# Worked Example: Refining a Four-Helix Minibinder Against a Nuclease

## The starting design

The target was a nuclease, an enzyme that cuts nucleic acids; the sequence shown may be a single domain of it. The binder was a minibinder of 92 residues, built from four helices joined by loops. Every structure and every binding effect described here was inferred by computation, not observed in an experiment.

Target sequence: MDEKQLEKKFREQVKKRGGLALKFVSPGFRGVPDRLVLTLGKIHFVELKAPGKKPSPIQLVAHQIFARFGFPVWIVDSPESLNTFLDQL

Starting binder sequence: DIYEKIKKEAAKKDNIKDKLLAILKVALENLEKDKKLSKEVKKEAKKLKKNAKKKSKKLGKGSISEEEAEFVKDIIRDIMHGAKLYFLAAKQ

In silico complex, binder last:
Amino acid sequence: MDEKQLEKKFREQVKKRGGLALKFVSPGFRGVPDRLVLTLGKIHFVELKAPGKKPSPIQLVAHQIFARFGFPVWIVDSPESLNTFLDQL
Amino acid sequence: DIYEKIKKEAAKKDNIKDKLLAILKVALENLEKDKKLSKEVKKEAKKLKKNAKKKSKKLGKGSISEEEAEFVKDIIRDIMHGAKLYFLAAKQ
């Protein structure tokens, strides 16, 4: 499964579970997770990666700041990690 | 210190709107008091806090509209931008 297929499945499966997957962009903050998932009463941050790709050092620093403020970042880079994320929604 | 205060205030709230507003309030108040930040950043933090309070009454009553989702995105973006600035200032 390539990144485009993974992204499409991610959006569709979040919507099926009553959520809303949004692109997240912060021009003044490099490395922020690229997706925000809203469900009723919860917020999740997700970094979508192509299979075989890992977060960059700048992304890892940003993810640590997010986690310290109570927003842990999920890495979704495979059908398996996608299912793990979806199961905790 | 500030991270624990944020976690405590957010934990007191039952819904996403109130959690976000609590996080925003603490983060922006600390940014407003930070002597290393420019007047422009402090002015924006104050404006965002005022706007968030005004809109908070609409977000807690059921499903989120697309306009409310964009507002939630803006609040989170501002919180995390403030967190980055606070984190960098704390490292100095």

The starting design could not be placed on the target with any confidence, so no contact could be assigned to any of its residues. It served as the first baseline. Each candidate below carried one or more changes to the baseline of the moment, and replaced it only if it was predicted to bind better.

## Ile2 to Phe, Met80 to Ala and Phe87 to Tyr

The first candidate changed Ile2 in helix 1 to Phe, and two residues of helix 4: Met80 to Ala and Phe87 to Tyr. With no reliable placement, the old contacts of all three were unknown.

The model said that this trio weakened the interface with the target, and the starting design remained the baseline. The candidate had no dependable placement either, so the contacts could not explain the result. Alanine does offer far less apolar surface than methionine, which may have contributed.

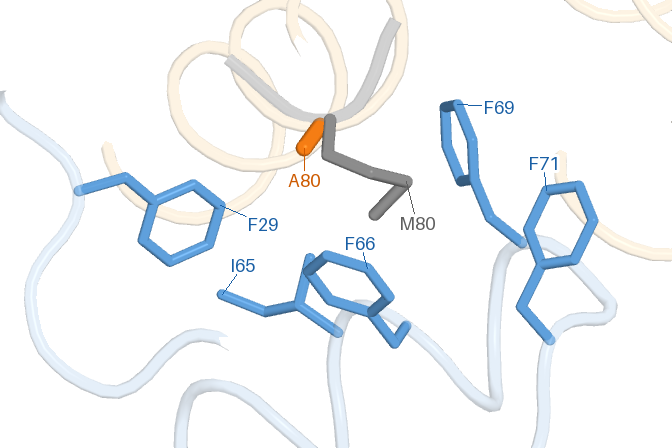
Met80 to Ala, with the old side chain in gray, the new one in orange, and target residues Phe29, Ile65, Phe66, Phe69 and Phe71 in blue. Only one of the repeated predictions is pictured each time, with dashes for its possible hydrogen bonds; some don't hold up in repeat predictions, and the text doesn't count them.

## Asp14 to Lys, Leu24 to Ala and Met80 to Ala

The second candidate again changed Met80 to Ala, now alongside Asp14 to Lys in a loop and Leu24 to Ala in helix 2. The baseline contacts were still undefined.

When these changes were modeled together, the complex with the target was destabilized, and the baseline stood. No trustworthy placement emerged. Two large apolar side chains had been cut back to alanine, a plausible cost, but the reversed charge at position 14 could not be separated from it.

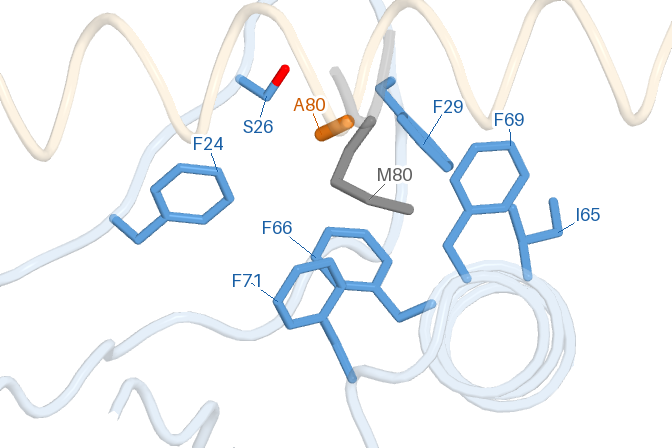
Met80 to Ala, shown with target residues Phe24, Ser26, Phe29, Ile65, Phe66, Phe69 and Phe71.

## Ser63 to Pro, Lys84 to Tyr and Phe87 to Tyr

This candidate changed Ser63 to Pro in the loop before helix 4, and Lys84 and Phe87, both in helix 4, to Tyr. What the old residues touched was again unknown.

In this variant, the predicted interaction with the target was greatly strengthened, and all three changes entered the baseline. The complex now had a confident placement. Pro63 lay against the target's Leu40, Tyr84 against Phe29, and Tyr87 against Val61 and Ile65. Tyrosine's aromatic ring probably suited these apolar neighbors. Phe87 to Tyr had also appeared in the first candidate without a gain, so it was not sufficient in every setting.

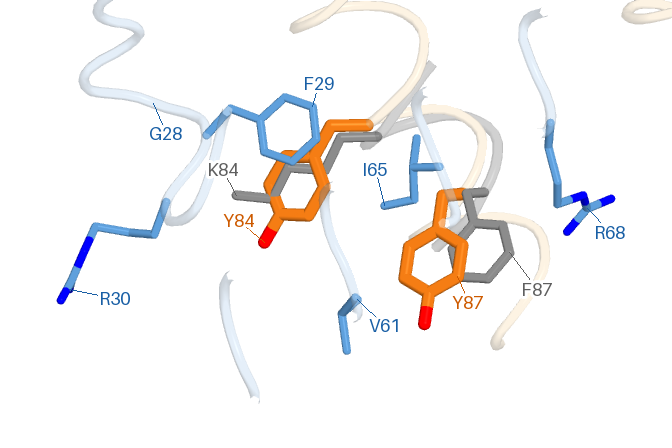
Lys84 to Tyr and Phe87 to Tyr, shown with target residues Gly28, Phe29, Arg30, Val61, Ile65 and Arg68.

## Ile16 to Tyr, His81 to Ser and Tyr87 to Met

With contacts now defined, the old residues could be described. Ile16 in helix 2 rested on the target's Gly41 and Ile43; in helix 4, His81 met Gly28, and Tyr87 covered Val61 and Ile65. The candidate changed them to Tyr, Ser and Met.

Modeling suggested that, upon these changes, the binder lost a great deal of affinity for the target. The baseline was kept. The confident placement disappeared, and with it any view of the new contacts. Tyrosine is bulkier than isoleucine and may have fitted poorly at position 16, though the three effects could not be told apart.

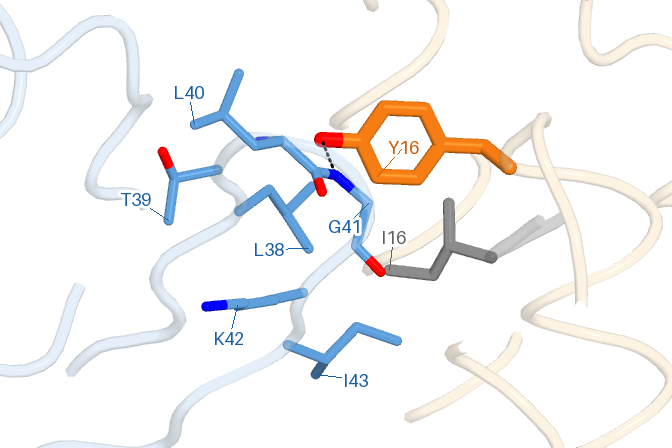
Ile16 to Tyr, shown with target residues Leu38, Thr39, Leu40, Gly41, Lys42 and Ile43.

## Lys73 to Val

Here a single change was made. Lys73, in helix 4, lay along the target's Leu22, Phe24 and Leu36, and was changed to Val.

Introducing valine gave a predicted decline in binding, so lysine stayed in the baseline. Val73 still met Leu22 and Phe24 but no longer reached Leu36, while the side chain of the binder's Arg77 gained a hydrogen bond to the backbone of Val25. The likely reason is size: valine is much shorter than lysine and covers less of this patch.

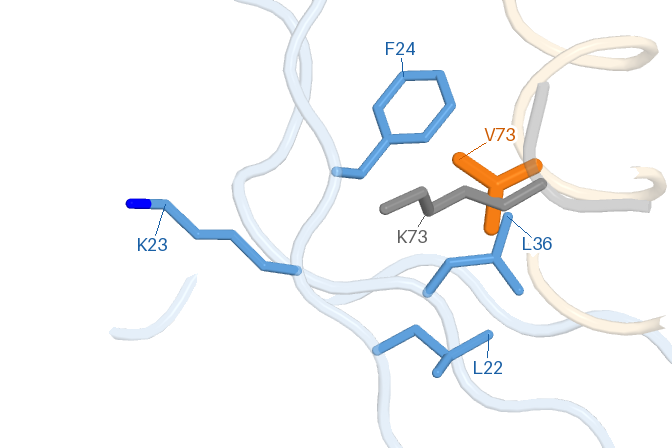
Lys73 to Val, shown with target residues Leu22, Lys23, Phe24 and Leu36.

## Ala69 to Val, Val72 to Glu and Tyr84 to Val

All three changes fell in helix 4. Ala69 made slight contact with the target's Leu20, Leu22 and Leu38; Val72 sat on Leu38; Tyr84 lay against Phe29. They became Val, Glu and Val.

The model said that this combination severely weakened the interface with the target, and the baseline did not move. The placement was no longer reliable. A charged glutamate in place of valine beside Leu38 is one probable cause, but the loss of the tyrosine ring may have mattered as well.

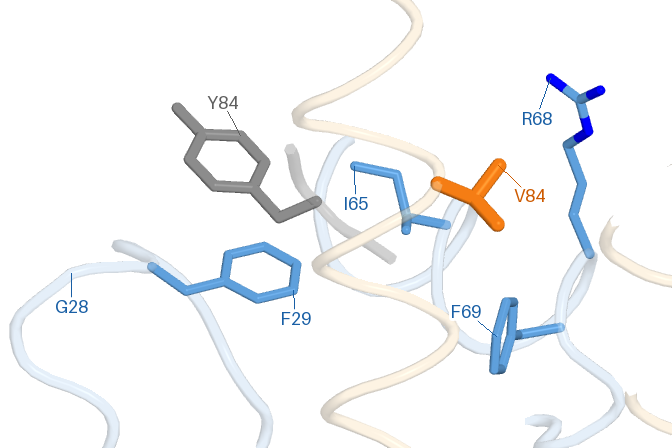
Tyr84 to Val, with the variant laid onto the earlier design's pose, shown with target residues Gly28, Phe29, Ile65, Arg68 and Phe69.

## Ala22 to Val, Ala27 to Gly and Val41 to Glu

Of these three residues, only Ala27 in helix 2 had a steady contact, with the target's Phe69. Ala22 in helix 2 and Val41 in helix 3 had none. They were changed to Gly, Val and Glu respectively.

When the three changes were modeled, the complex with the target was strongly stabilized, and they were carried forward. Gly27 only grazed Phe69, and positions 22 and 41 still had no steady contact. Elsewhere, the binder's Ile76 gained a contact with Phe71. That one addition hardly accounts for so large a gain, and no single change could be credited.

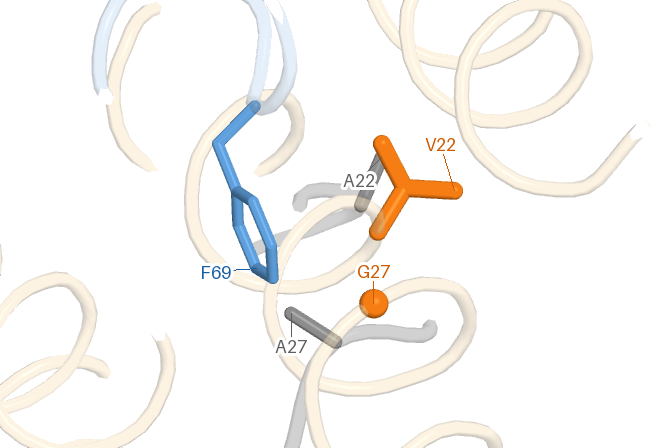
Ala27 to Gly and Ala22 to Val, with the old binder laid onto the new pose, shown with target residue Phe69.

## Lys73 to Leu

Position 73 was revisited on the improved baseline. Lys73 still covered Leu22, Phe24 and Leu36, and leucine now took its place.

In this variant, the predicted interaction with the target was greatly weakened, and lysine was retained. Yet Leu73 kept all three contacts, and Arg77 again gained its side-chain hydrogen bond to the backbone of Val25. The contacts therefore do not explain the loss. Leucine does lack lysine's positive charge, which may have been useful here.

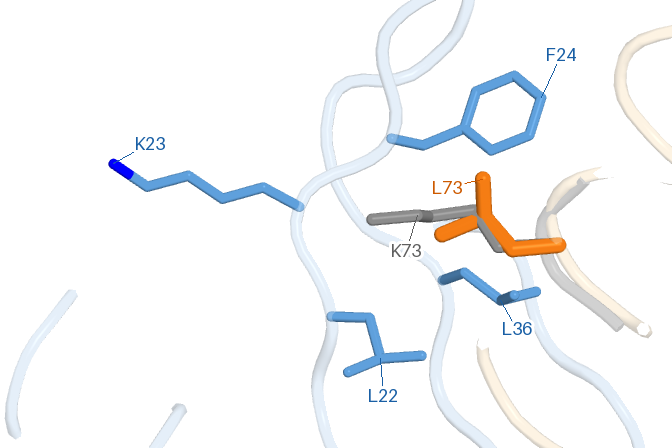
Lys73 to Leu, shown with target residues Leu22, Lys23, Phe24 and Leu36.

## Tyr3 to Trp, Ile6 to Asp and Ile16 to Tyr

In helix 1, Tyr3 rested on the target's Arg68 and Phe69, and Ile6 on Phe69. Ile16 lay on Leu38, Gly41, Lys42 and Ile43. The candidate changed these residues to Trp, Asp and Tyr.

Modeling suggested that the binder lost much of its affinity for the target, and the baseline was unchanged. Trp3 and Asp6 had no steady contacts. Tyr16 formed side-chain hydrogen bonds to the backbone of Thr39 and Gly41 and touched Lys42, but lost Leu38 and Ile43. Pro63 also left Leu40, while His81 and Tyr84 moved onto Gly28. Charged aspartate was probably a poor partner for Phe69, although the other changes may share the blame.

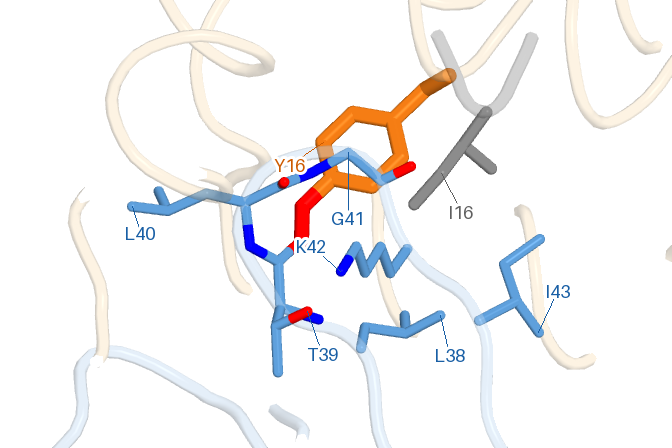
Ile16 to Tyr, shown with target residues Leu38, Thr39, Leu40, Gly41, Lys42 and Ile43.

## Ala69 to Ser

Ala69 in helix 4 sat against the target's Leu22. Changing it to Ser was a small, isolated test.

Introducing serine gave a large predicted decline in binding, and alanine stayed. Ser69 still touched Leu22, so the loss was not visible in the contacts. The likeliest explanation is polarity: serine adds a hydroxyl group where the neighbor is a purely apolar leucine.

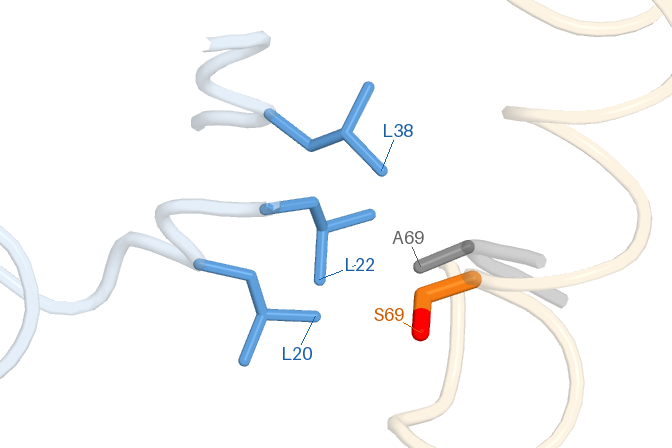
Ala69 to Ser, shown with target residues Leu20, Leu22 and Leu38.

## Ile79 to Val

Ile79, also in helix 4, lay on the target's Phe69. It was changed to Val, which is smaller by one carbon.

The model said that this change greatly weakened the interface with the target, so isoleucine was kept. Val79 still met Phe69, and His81 gained a contact with Gly28. Valine's smaller apolar surface may have filled the space less well, but the contacts do not account for the size of the drop.

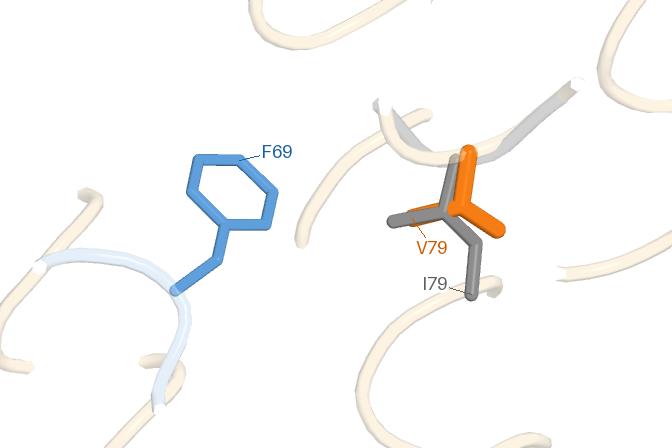
Ile79 to Val, shown with target residue Phe69.

## Leu20 to Tyr, Ser65 to Asp and Glu70 to Ala

Leu20 in helix 2 rested on the target's Ile43. Ser65, in the loop before helix 4, made only light contact with Leu20 of the target, as did Glu70 in helix 4 with Leu22. They became Tyr, Asp and Ala.

When these changes were modeled, the complex with the target was severely destabilized, and the baseline was retained. No confident placement survived. Tyrosine may have been too large or too polar for the site beside Ile43, but the grouping leaves this open.

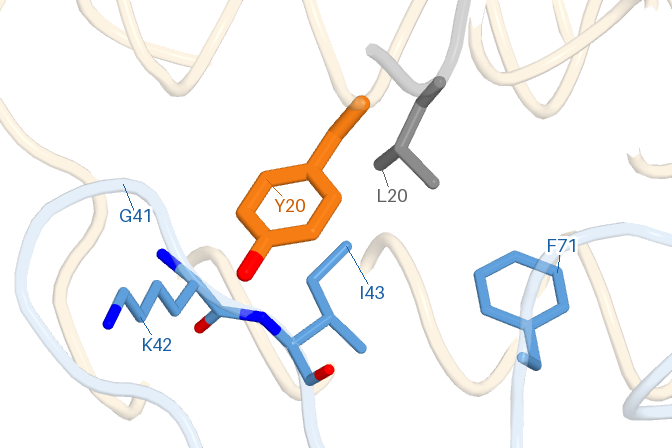
Leu20 to Tyr, with the variant laid onto the earlier design's pose, shown with target residues Gly41, Lys42, Ile43 and Phe71.

## Ile6 to Val, Glu66 to Gly and Ala83 to Tyr

Ile6 in helix 1 and Ala83 in helix 4 both touched the target's Phe69, while Glu66 in helix 4 lay on Leu20. The candidate carried Val, Tyr and Gly at positions 6, 83 and 66.

In this variant, the predicted interaction with the target was greatly weakened, and none of the changes was adopted. Val6 and Tyr83 still met Phe69, but Gly66 had no steady contact. Ile76 lost Phe71 and Ile79 lost Phe69, while His81 and Tyr84 gained Gly28. The bulk of Tyr83 may have pushed its neighbors aside, though it was not tested alone.

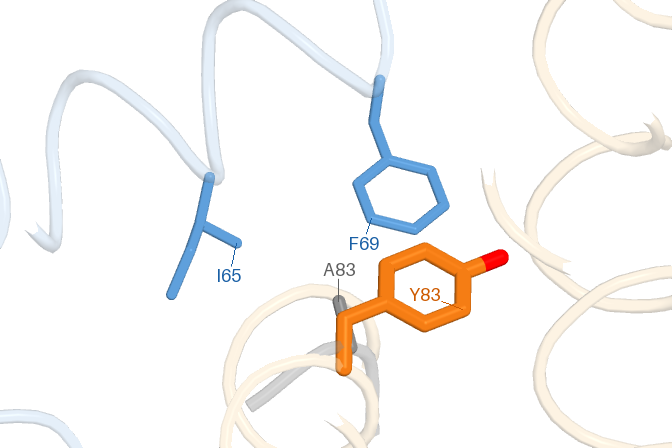
Ala83 to Tyr, shown with target residues Ile65 and Phe69.

## Phe71 to Leu

Phe71 of the binder, in helix 4, had no steady contact with the target. It was changed to Leu.

Modeling suggested that the binder gained affinity for the target, and Leu71 joined the baseline. The new residue made no steady contact either, but Tyr84 now reached Ile65 as well as Phe29. The benefit was presumably indirect; the contacts do not show how it arose.

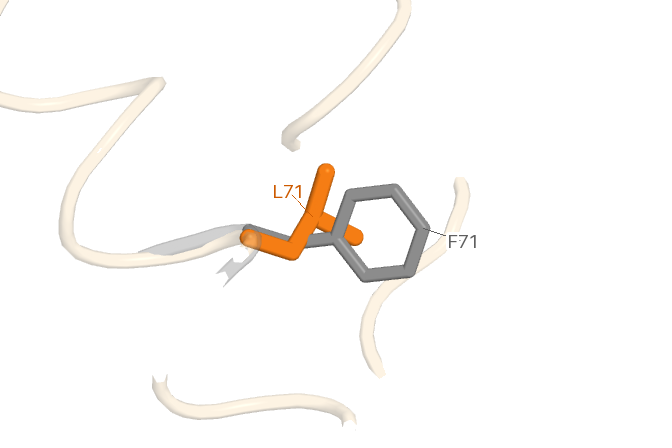
Phe71 to Leu, with no target residue close enough to be drawn.

## Ile2 to Phe, Leu48 to Asn and Lys49 to Arg

Ile2 in helix 1 and Leu48 and Lys49 in helix 3 all lacked steady contacts with the target. They were changed to Phe, Asn and Arg.

Introducing the three together gave a predicted decline in binding, and the baseline held. The new residues made no steady contacts. Elsewhere, Leu20 gained Phe71, and the side chains of Lys73 and His81 gained hydrogen bonds, to the backbone of Lys23 and to Ser26 respectively. Ile76 lost Ile43 and Tyr84 lost Ile65. This mixed exchange does not settle the cause.

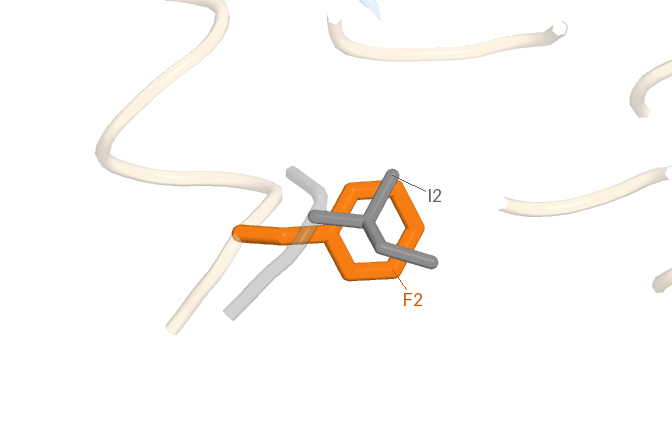
Ile2 to Phe, with no target residue close enough to be drawn.

## Ala45 to Ile

Ala45, in helix 3, also stood clear of the target. It was changed to Ile.

The model said that this change left the interface with the target essentially intact. With no advantage to carry forward, alanine stayed. Ile45 made no steady contact. Lys19, Leu20 and Ile64 gained Gly41, Phe71 and Leu38, while Lys73 lost Leu36 and Ile76 lost Ile43. These gains and losses may have roughly balanced.

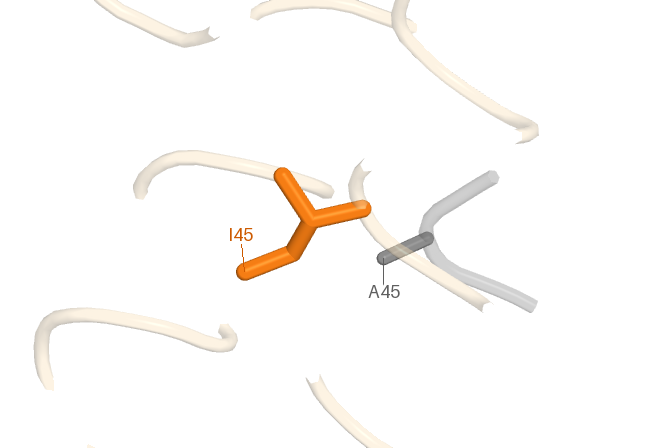
Ala45 to Ile, with no target residue close enough to be drawn.

## Ile6 to Val, Ile23 to Pro and Leu28 to Glu

All three residues met the target's Phe69: Ile6 from helix 1, and Ile23 and Leu28 from helix 2. Ile23 also touched Phe71. They became Val, Pro and Glu.

When the changes were modeled, the complex with the target was strongly destabilized, and the baseline was kept. Val6 made only slight contact with Arg68, Phe69 and Gly70; Pro23 kept Phe71 but lost Phe69; Glu28 had no steady contact. Lys7, Leu31 and Ile76 also lost contacts, outweighing scattered gains by Lys19, Leu20 and Lys73. Proline tends to disrupt helices, a likely contributor, as is the charge placed near Phe69.

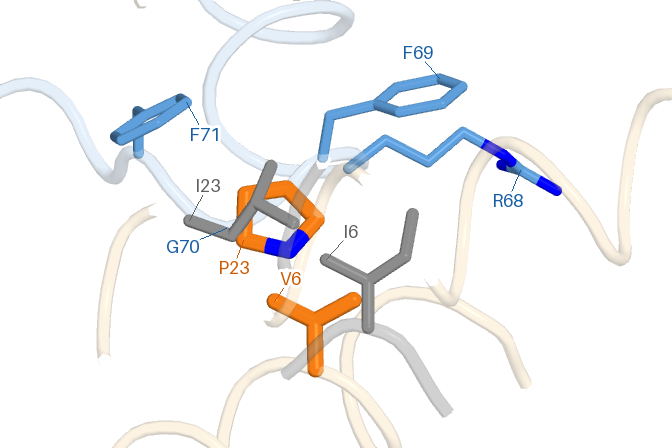
Ile6 to Val and Ile23 to Pro, shown with target residues Arg68, Phe69, Gly70 and Phe71.

## Leu20 to Tyr, Lys73 to Trp and Met80 to Leu

Leu20 rested on Ile43, and Lys73 on Leu22, Phe24 and Leu36. Met80 in helix 4 touched Phe29, Ile65, Phe66, Phe69 and Phe71. The candidate changed them to Tyr, Trp and Leu.

In this variant, the predicted interaction with the target was greatly weakened, and the baseline was left as it was. The confident placement was lost. Tryptophan is bulky and lacks lysine's charge, which may have hurt, but any of the three changes could have contributed.

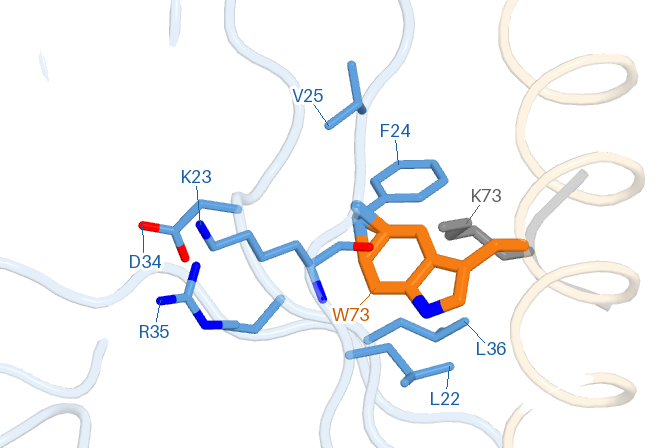
Lys73 to Trp, shown with target residues Leu22, Lys23, Phe24, Val25, Asp34, Arg35 and Leu36.

## Ser65 to Asn, Tyr84 to Lys and Tyr87 to Val

Ser65 made light contact with the target's Leu20. Tyr84 lay on Phe29 and Ile65, and Tyr87 on Val61 and Ile65. They became Asn, Lys and Val.

Modeling suggested that the binder lost affinity for the target, so both tyrosines stayed. Asn65 behaved much like serine. Lys84 kept Phe29 and gained a side-chain hydrogen bond to the backbone of Gly28, but lost Ile65; Val87 lost Val61. Contacts elsewhere shifted in both directions. The loss of two aromatic rings from an apolar patch is the probable reason.

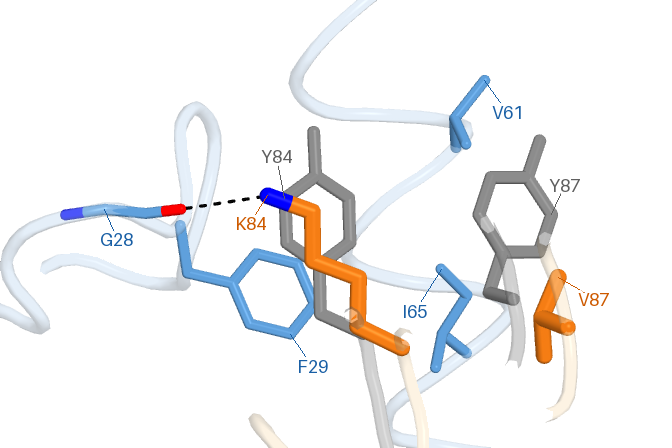
Tyr84 to Lys and Tyr87 to Val, shown with target residues Gly28, Phe29, Val61 and Ile65.

## The final design

The best design overall was the baseline established by Phe71 to Leu. It differed from the start at seven positions: Val22, Gly27, Glu41, Pro63, Leu71, Tyr84 and Tyr87. It was predicted to bind far better than the starting design, with a confident placement.

Final binder sequence: DIYEKIKKEAAKKDNIKDKLLVILKVGLENLEKDKKLSKEEKKEAKKLKKNAKKKSKKLGKGPISEEEAELVKDIIRDIMHGAYLYYLAAKQ

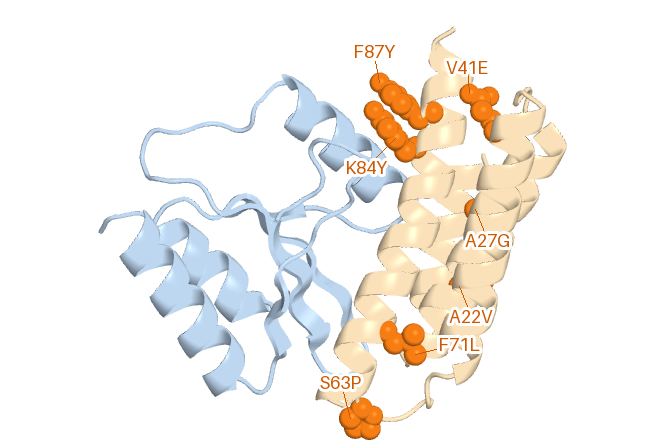
The whole final complex, with the target in pale blue, the binder in pale orange, and the side chains that differ from the start as orange spheres.

## What this target wants from a binder

The predictions favor a largely apolar surface, built mainly from helices 1, 2 and 4, around the target's Phe69. Ile6, Ile23, Leu28, Leu31, Ile79 and Met80 all met that residue in the final model, joined by Tyr3 and Ala83. Isoleucine is favored at 79, where even valine alone was costly. Charge at 6 or 28 and proline at 23 are best avoided, though these were tested only in groups.

Beside Phe29, Val61 and Ile65, the predictions favor tyrosine at 84 and 87; every later replacement there accompanied a loss, always with other changes. Near Leu38 and Ile43, Ile16 and Leu20 are favored over tyrosine, with the same reservation. Small, apolar Ala69 suits the site by Leu22, since serine alone was harmful. Lys73 should be kept: valine and leucine each did worse on their own, which suggests that both its length and its charge help.

Finally, Phe71 to Leu shows that a residue without steady target contact can still matter. Whether any of these designs truly binds remains unknown until it is tested.